Side-chain preferences of an antibody Fv modelled against the SEA domain of transmembrane protease serine 11F

The target was the SEA domain of human transmembrane protease serine 11F. The binding site lay mainly across its β-strands and extended to neighbouring loop residues and the C-terminal tail. All structures and binding outcomes described here were predicted by computation, and none was measured in an experiment.

Target sequence: KSFYYLASFKVTNIKYKENYGIRSSREFIERSHQIERMMSRIFRHSSVGGRFIKSHVIKLSPDEQGVDILIVLIFRYPSTDSAEQIKKKIEKALYQSLKTKQLSLTINKPSFRLTPIDS

Starting Fv: VH: QVQLVQSGAEVKKPGASVKVSCKASGYTFTKYLINWMRQAPGQGLEWMGWILPSSGITTYADKFQGRVTFTLDTSISTAYMELSRLRSDDTAVYYCARSKVFPGRGNPDKWGQGTLVTVSS VL: DVVMTQSPLSLPVTLGQPASISCRSSQSVVNFIGKTLLHWYLQKPGQSPQLLIYLVSKRAWGVPDRFSGSGSGTDFTLKISRVEAEDVGVYYCMQSVDFPYTFGQGTKLEIK

Structure prediction before any mutation:
């Protein structure tokens, strides 16, 4: 079963560009692709790696110290598993990856929020 | 028996702020987004953004970014919308409405009764 | 922004006759998981909007089966098979595929 999660976090080492508000723009597409690849690096070689399917950037928004990211994360788990228990596994994997992996984008860890959503 | 009850009408001067409340009942407050919309007199509907009560994740329409703030008091199942630096063209009926949280959903399905905010000098 | 264009904007109808309202989007309203995020609302005089149809063709709970929705791509239609007096109001289509969510300009249905 596919479990969907809505996530939000700030990236602090990039500046917002006006064209990030236009989903068809080169700037949005390229930045979104970069963020989605970072999510893959975070999750595919982690404790939830065999469960991660993909992510999809929904929106990039201006922030005082960078860019706010709104993104959907998709994981595969048995249909009998609890979305809340899976959420905890995802959070743990994220925090461990942020400690151990070198990433080109800097996630503000306290800003990370994750919510199960219906599929 | 799902119900969203909003605060009463407000009259404000340009430059002021307004805070509209939206109290939910009859469902699990944290399972649904709260959307905010407005409707200027004789005009159509305009989406302002939403907030997810379970996490506080918030999205504002770009037009309102920097002027609008959505907040929550989950202990009383209430959402708030505050709009600052009011102008006469902010005169509208403001609505809260819930929607299911699902990729590919976003259809508000239950609406509050609306709150008229009048901005006049 | 995705522009939603309705026609007609004014729709006078004789009681018992069918009505049809068109909605066209400026770009696809199909999202990344393949769902078509097109919805219809009715705002009766003096009331809040109420959901009629979601995901193109699904009737909301309590909505009579004389209301039906159809369409694909960028072209969508709301049909009322036999208009009743209680159907008077302004009809809006809405997309929720991209931010900001946007509504059509509205179609005012009136009884002749």

Numbering is sequential along each chain rather than by an antibody scheme, and binder residues are marked VH or VL. In the starting model, CDR-H2 lay over target Leu6, Leu70 and Thr115, CDR-H3 followed the tail from Ile117 to Ser119, and the VL loops reached target Tyr4, Arg23, His56 and Ile58. Each round modified the best design so far, termed the reference, and was compared with it.

(1) The first round combined VH Gly56Arg + VH Val101Ser + VL Phe99Tyr. VH Gly56 had no persistent partner, VH Val101 lay against target Ile117 and shared a backbone hydrogen bond with Asp118, and VL Phe99 touched target Ile58, Lys59 and Leu70. Predicted affinity was essentially unchanged, and the starting design remained the reference. The arginine found no partner, the serine kept Ile117 without the backbone bond, and the tyrosine lost Leu70. New contacts elsewhere, including VH Phe102 with target Ile58, may have offset the losses.

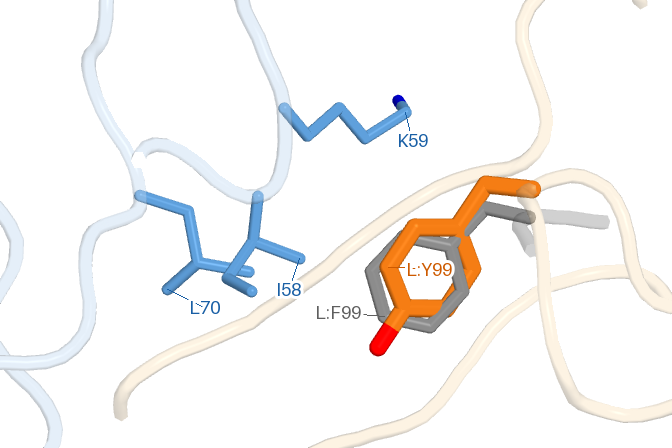
VL Phe99Tyr beside target Ile58, Lys59 and Leu70, with the old side chain in gray, the new one in orange and target residues in blue. Only one of the repeated predictions is pictured each time, with dashes for its possible hydrogen bonds; the text goes by what most predictions agree on, which may be fewer bonds.

(2) VH Ile57Tyr + VH Phe102Leu + VL Asp98Ile followed. VH Ile57 had covered target Leu6, Ala7, Ser8 and Arg113, VH Phe102 had met target Asp118 and Ser119, and VL Asp98 had formed a salt bridge with target Arg23. The modelled interface deteriorated, and the set was discarded. The tyrosine touched Ser8 and Leu70, the leucine met Ile117 and Asp118, and the new isoleucine reached Arg23 but could not pair with its charge. Poorer fit on the strands and the missing salt bridge were both plausible causes.

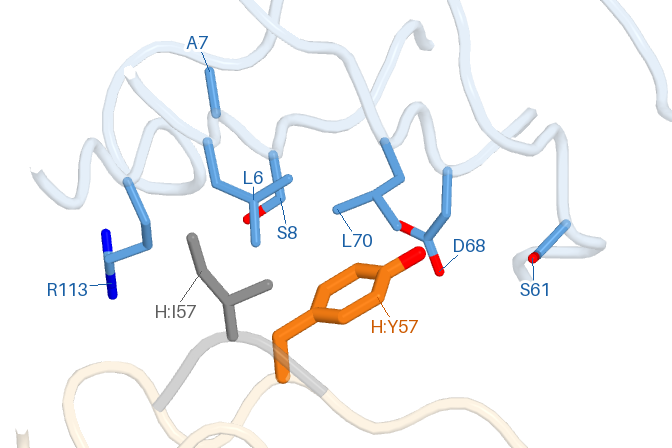
VH Ile57Tyr among target residues including Leu6, Ala7, Ser8, Leu70 and Arg113.

(3) VH Val101Ile enlarged the residue that touched target Ile117 and bonded to the Asp118 backbone. It made no appreciable difference to predicted binding and was not kept. Isoleucine preserved both interactions, but its extra carbon reached no new partner.

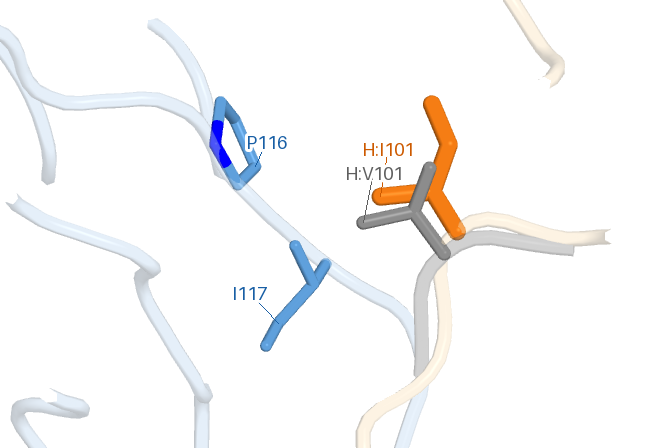
VH Val101Ile beside target Pro116 and Ile117.

(4) VH Val101Ser, now alone, replaced the same valine beside target Ile117 and Asp118 with a small polar residue. Predicted affinity stayed about level, and the reference stood. Serine touched both residues but lost the backbone bond, while VH Phe102 left target Asp118 for Leu6 and Ile58. The loop apparently had room to compensate.

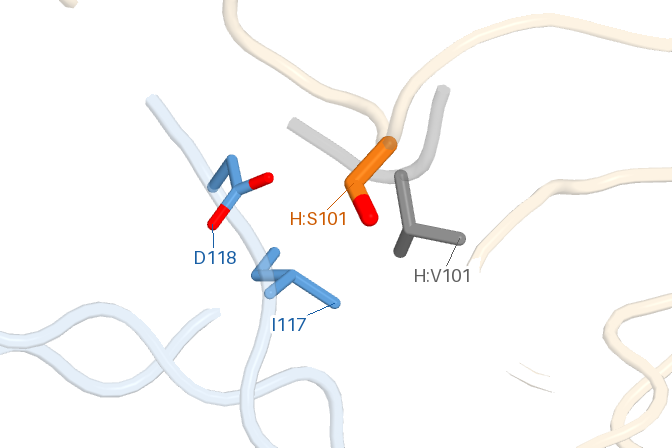
VH Val101Ser with target Ile117 and Asp118.

(5) This round introduced VH Leu52Ser + VH Gly56Glu + VL Phe32Leu. VH Leu52 had rested on target Thr115, VH Gly56 had been unengaged, and VL Phe32 had lain against target His56 and Val72. The combination was predicted to impair binding and was dropped. The serine only grazed Thr115, the glutamate scarcely reached target Arg113, and the new leucine met target Tyr4 in place of the ring's partners. Shrinking the hydrophobic side chains probably loosened the fit, although no substitution was isolated.

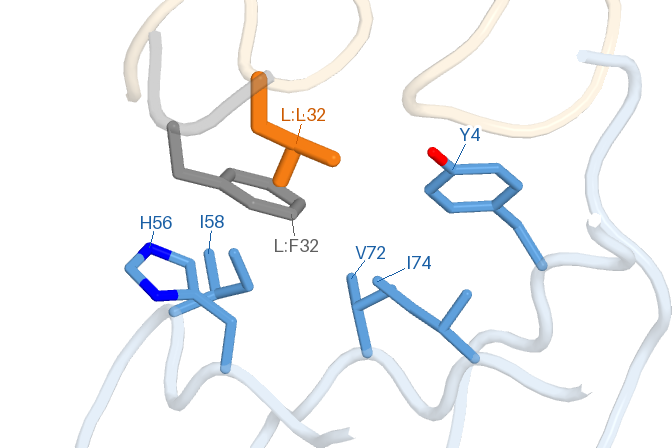
VL Phe32Leu with target Tyr4, His56, Ile58, Val72 and Ile74.

(6) VH Pro103Val altered a CDR-H3 residue in contact with target Tyr4 and Ile117. Predicted affinity increased slightly, and this variant became the reference. Valine retained those partners, reached target Ser119 and formed a backbone hydrogen bond with Asp118, although VH Tyr60 lost its bond to target Lys59. Proline restricts the backbone and lacks an amide hydrogen, so its replacement probably let the loop pair more readily with the tail.

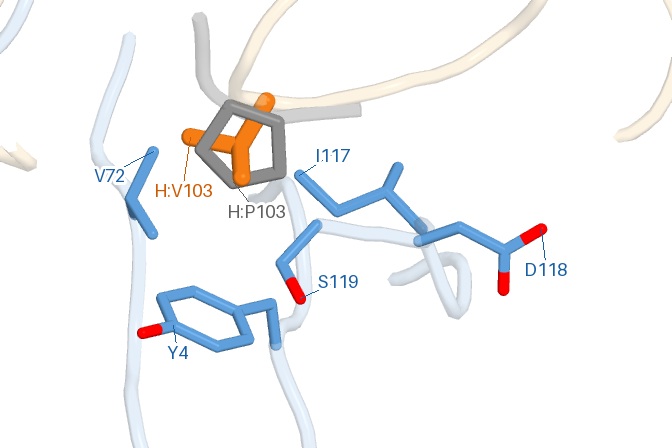
VH Pro103Val with target Tyr4, Val72, Ile117, Asp118 and Ser119.

(7) VH Thr59Gln + VH Val101Tyr + VL Lys35Glu came next. VH Thr59 had touched target Lys59, VH Val101 still engaged target Ile117 and Asp118, and VL Lys35 had brushed target Ser119. Predicted affinity decreased, so the reference was retained. The glutamine met target Leu70, the tyrosine reached Leu6 and Ile117 without the Asp118 backbone bond, and the glutamate had no lasting contact. VH Trp50 lost Leu6 and Leu70, suggesting that the larger residues displaced it at a cost that a new salt bridge from VH Lys100 to target Asp118 did not repay.

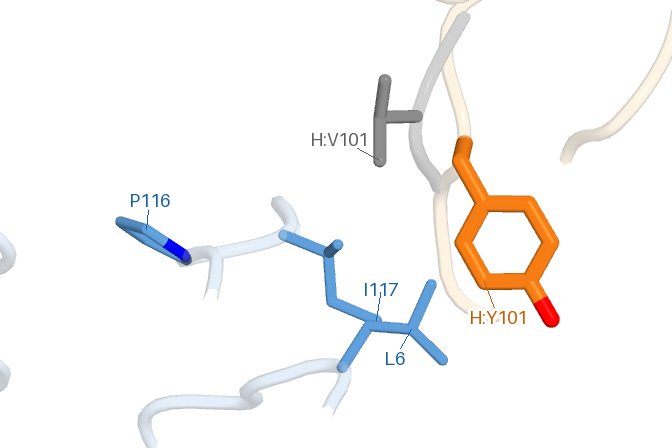
VH Val101Tyr near target Leu6, Pro116 and Ile117.

(8) VL Phe32Thr exchanged the ring lying against target His56 and Val72 for a short polar side chain. The modelled interface deteriorated sharply, and the substitution was rejected. Threonine made only glancing contact with His56, and several VH contacts also shifted. As the sole change, it suggested that this patch needed a large hydrophobic side chain, consistent with the loss of the same partners by leucine in round 5.

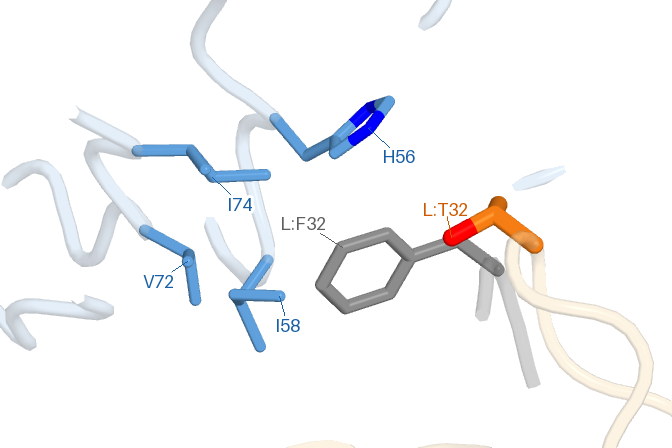
VL Phe32Thr with target His56, Ile58, Val72 and Ile74.

(9) The next set was VH Asn107Glu + VL Ile33Phe + VL Asp98Tyr. VH Asn107 had no regular partner, whereas VL Ile33 touched target Tyr4 and VL Asp98 touched target Arg23. Together the substitutions were predicted to impair binding, and none was carried forward. Each aromatic residue kept its predecessor's partner, and the glutamate remained unengaged. These local contacts did not explain the decline, though others were lost elsewhere, including VH Trp50 with target Leu70.

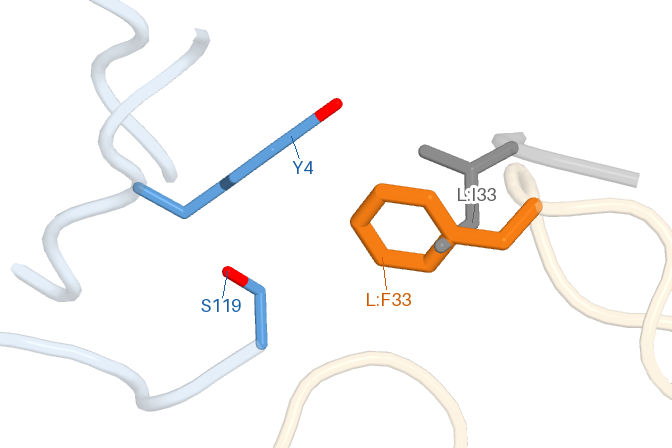
VL Ile33Phe near target Tyr4 and Ser119.

(10) VH Gly104His added a side chain where glycine had lightly touched target Asp118 and Ser119. Predicted affinity decreased, and glycine was kept. Histidine lay against Ser119 and hydrogen-bonded to its backbone, but VH Trp50, Thr59 and Gln65 lost target Leu70, Lys59 and Pro62, respectively. Accommodating it at the tail may have shifted VH on the strands.

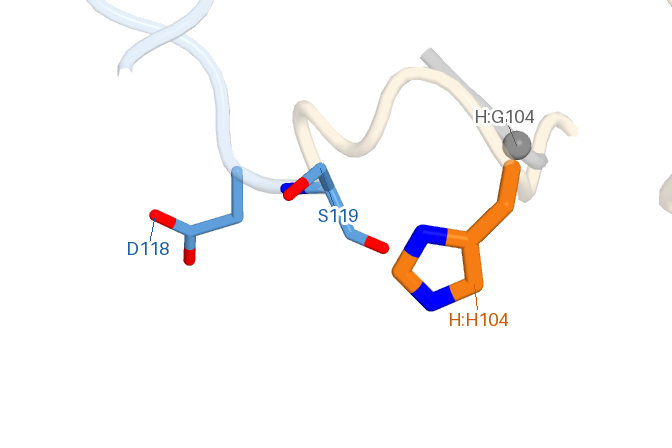
VH Gly104His beside target Asp118 and Ser119.

(11) VL Lys35Thr shortened a residue that just reached target Ser119. The modelled interface was about as good as before, leaving the reference in place. Threonine made no consistent contact, suggesting that the lysine had contributed little.

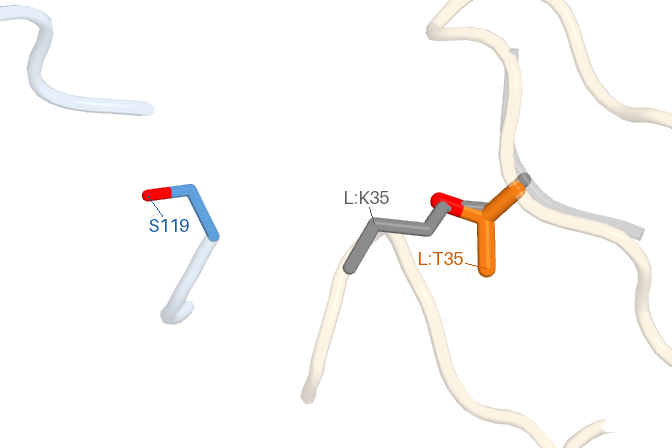
VL Lys35Thr near target Ser119.

(12) VH Val101Ile was repeated, now alongside VH Val103, at the position touching target Ile117 and bonded to Asp118. Predicted affinity hardly moved, and the substitution was not adopted. Both interactions persisted, as in round 3, so the extra carbon again seemed to offer nothing.

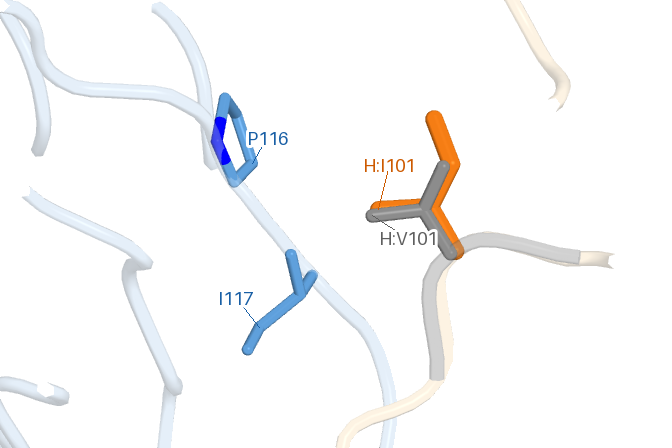
VH Val101Ile with target Pro116 and Ile117.

(13) This round combined VH Ser55Asp + VL Asp98Glu + VL Pro100Leu. In the reference, VH Ser55 only skimmed target Arg113 and Thr115, VL Asp98 touched target Arg23, and VL Pro100 had no stable partner. The modelled interface improved, and the variant became the reference. VH Asp55 lay against Arg113 and hydrogen-bonded to Thr115. VL Glu98 left Arg23 to bond with target His56, and both it and VL Leu100 touched target Ile58. VL Phe99 moved from target Lys59 and Leu70 to Ile117, while VH Gly104 gained a backbone bond with target Ser119. An acid near Arg113 and better burial of Ile58 could each have helped, but their contributions were not separated.

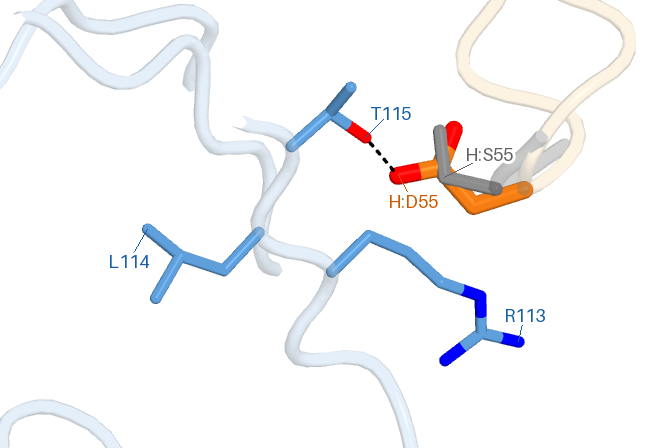
VH Ser55Asp beside target Arg113, Leu114 and Thr115.

(14) VL Glu98Asp returned aspartate to the position where glutamate had engaged target His56 and Ile58. Predicted affinity increased, making this the new reference. Aspartate kept both interactions and formed a salt bridge with target Arg23. VL Leu100 additionally reached target Arg23 and Lys59, and VL Phe32 reached target Ile74. Since the charge was unchanged, the shorter side chain probably placed its carboxylate better between Arg23 and His56.

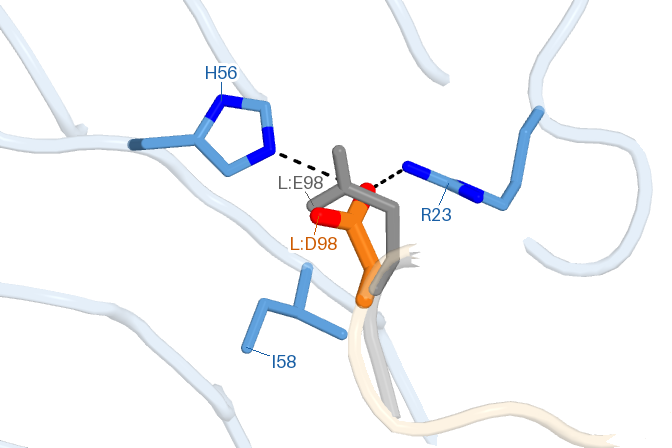
VL Glu98Asp with target Arg23, His56 and Ile58.

The best design overall came from round 14 and differed from the start by VH Ser55Asp + VH Pro103Val + VL Pro100Leu. Its predicted binding was far better than that of the starting Fv, and its interface was modelled with confidence.

Final Fv: VH: QVQLVQSGAEVKKPGASVKVSCKASGYTFTKYLINWMRQAPGQGLEWMGWILPSDGITTYADKFQGRVTFTLDTSISTAYMELSRLRSDDTAVYYCARSKVFVGRGNPDKWGQGTLVTVSS VL: DVVMTQSPLSLPVTLGQPASISCRSSQSVVNFIGKTLLHWYLQKPGQSPQLLIYLVSKRAWGVPDRFSGSGSGTDFTLKISRVEAEDVGVYYCMQSVDFLYTFGQGTKLEIK

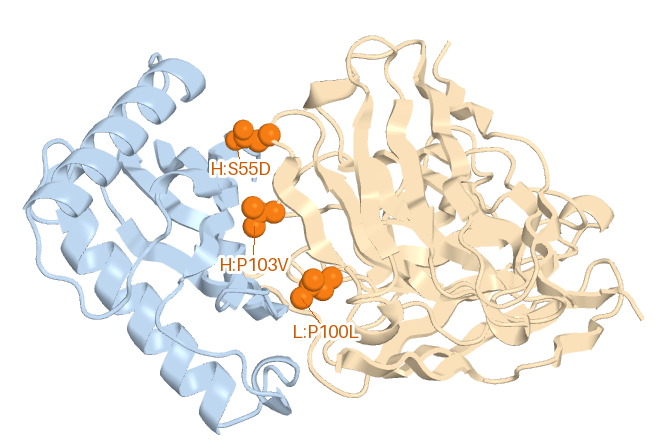
The whole final complex, with the target in pale blue, the binder in pale orange and side chains that differ from the start as orange spheres.

Taken together, the predictions favoured hydrophobic cover of the strands, with VL Phe32 over target His56 and Val72 as the clearest requirement. VH Trp50 and Ile57 covered the region around target Leu6, and VL Phe99 and Leu100 covered target Ile58. Short acidic residues suited the flanking arginines: aspartate outperformed glutamate at VL 98, beside target Arg23, while VH Asp55, beside target Arg113, was supported only jointly with VL Leu100. Along the tail, the models favoured a CDR-H3 able to pair backbone to backbone, with valine at VH 103 and glycine at VH 104. Serine or isoleucine at VH 101 and threonine at VL 35 were tolerated without benefit. The predictions argued against a small polar residue at VL 32 and histidine at VH 104 and, less certainly because they were tested only in combinations, against tyrosine at VH 57 or VH 101 and removal of the charge at VL 98.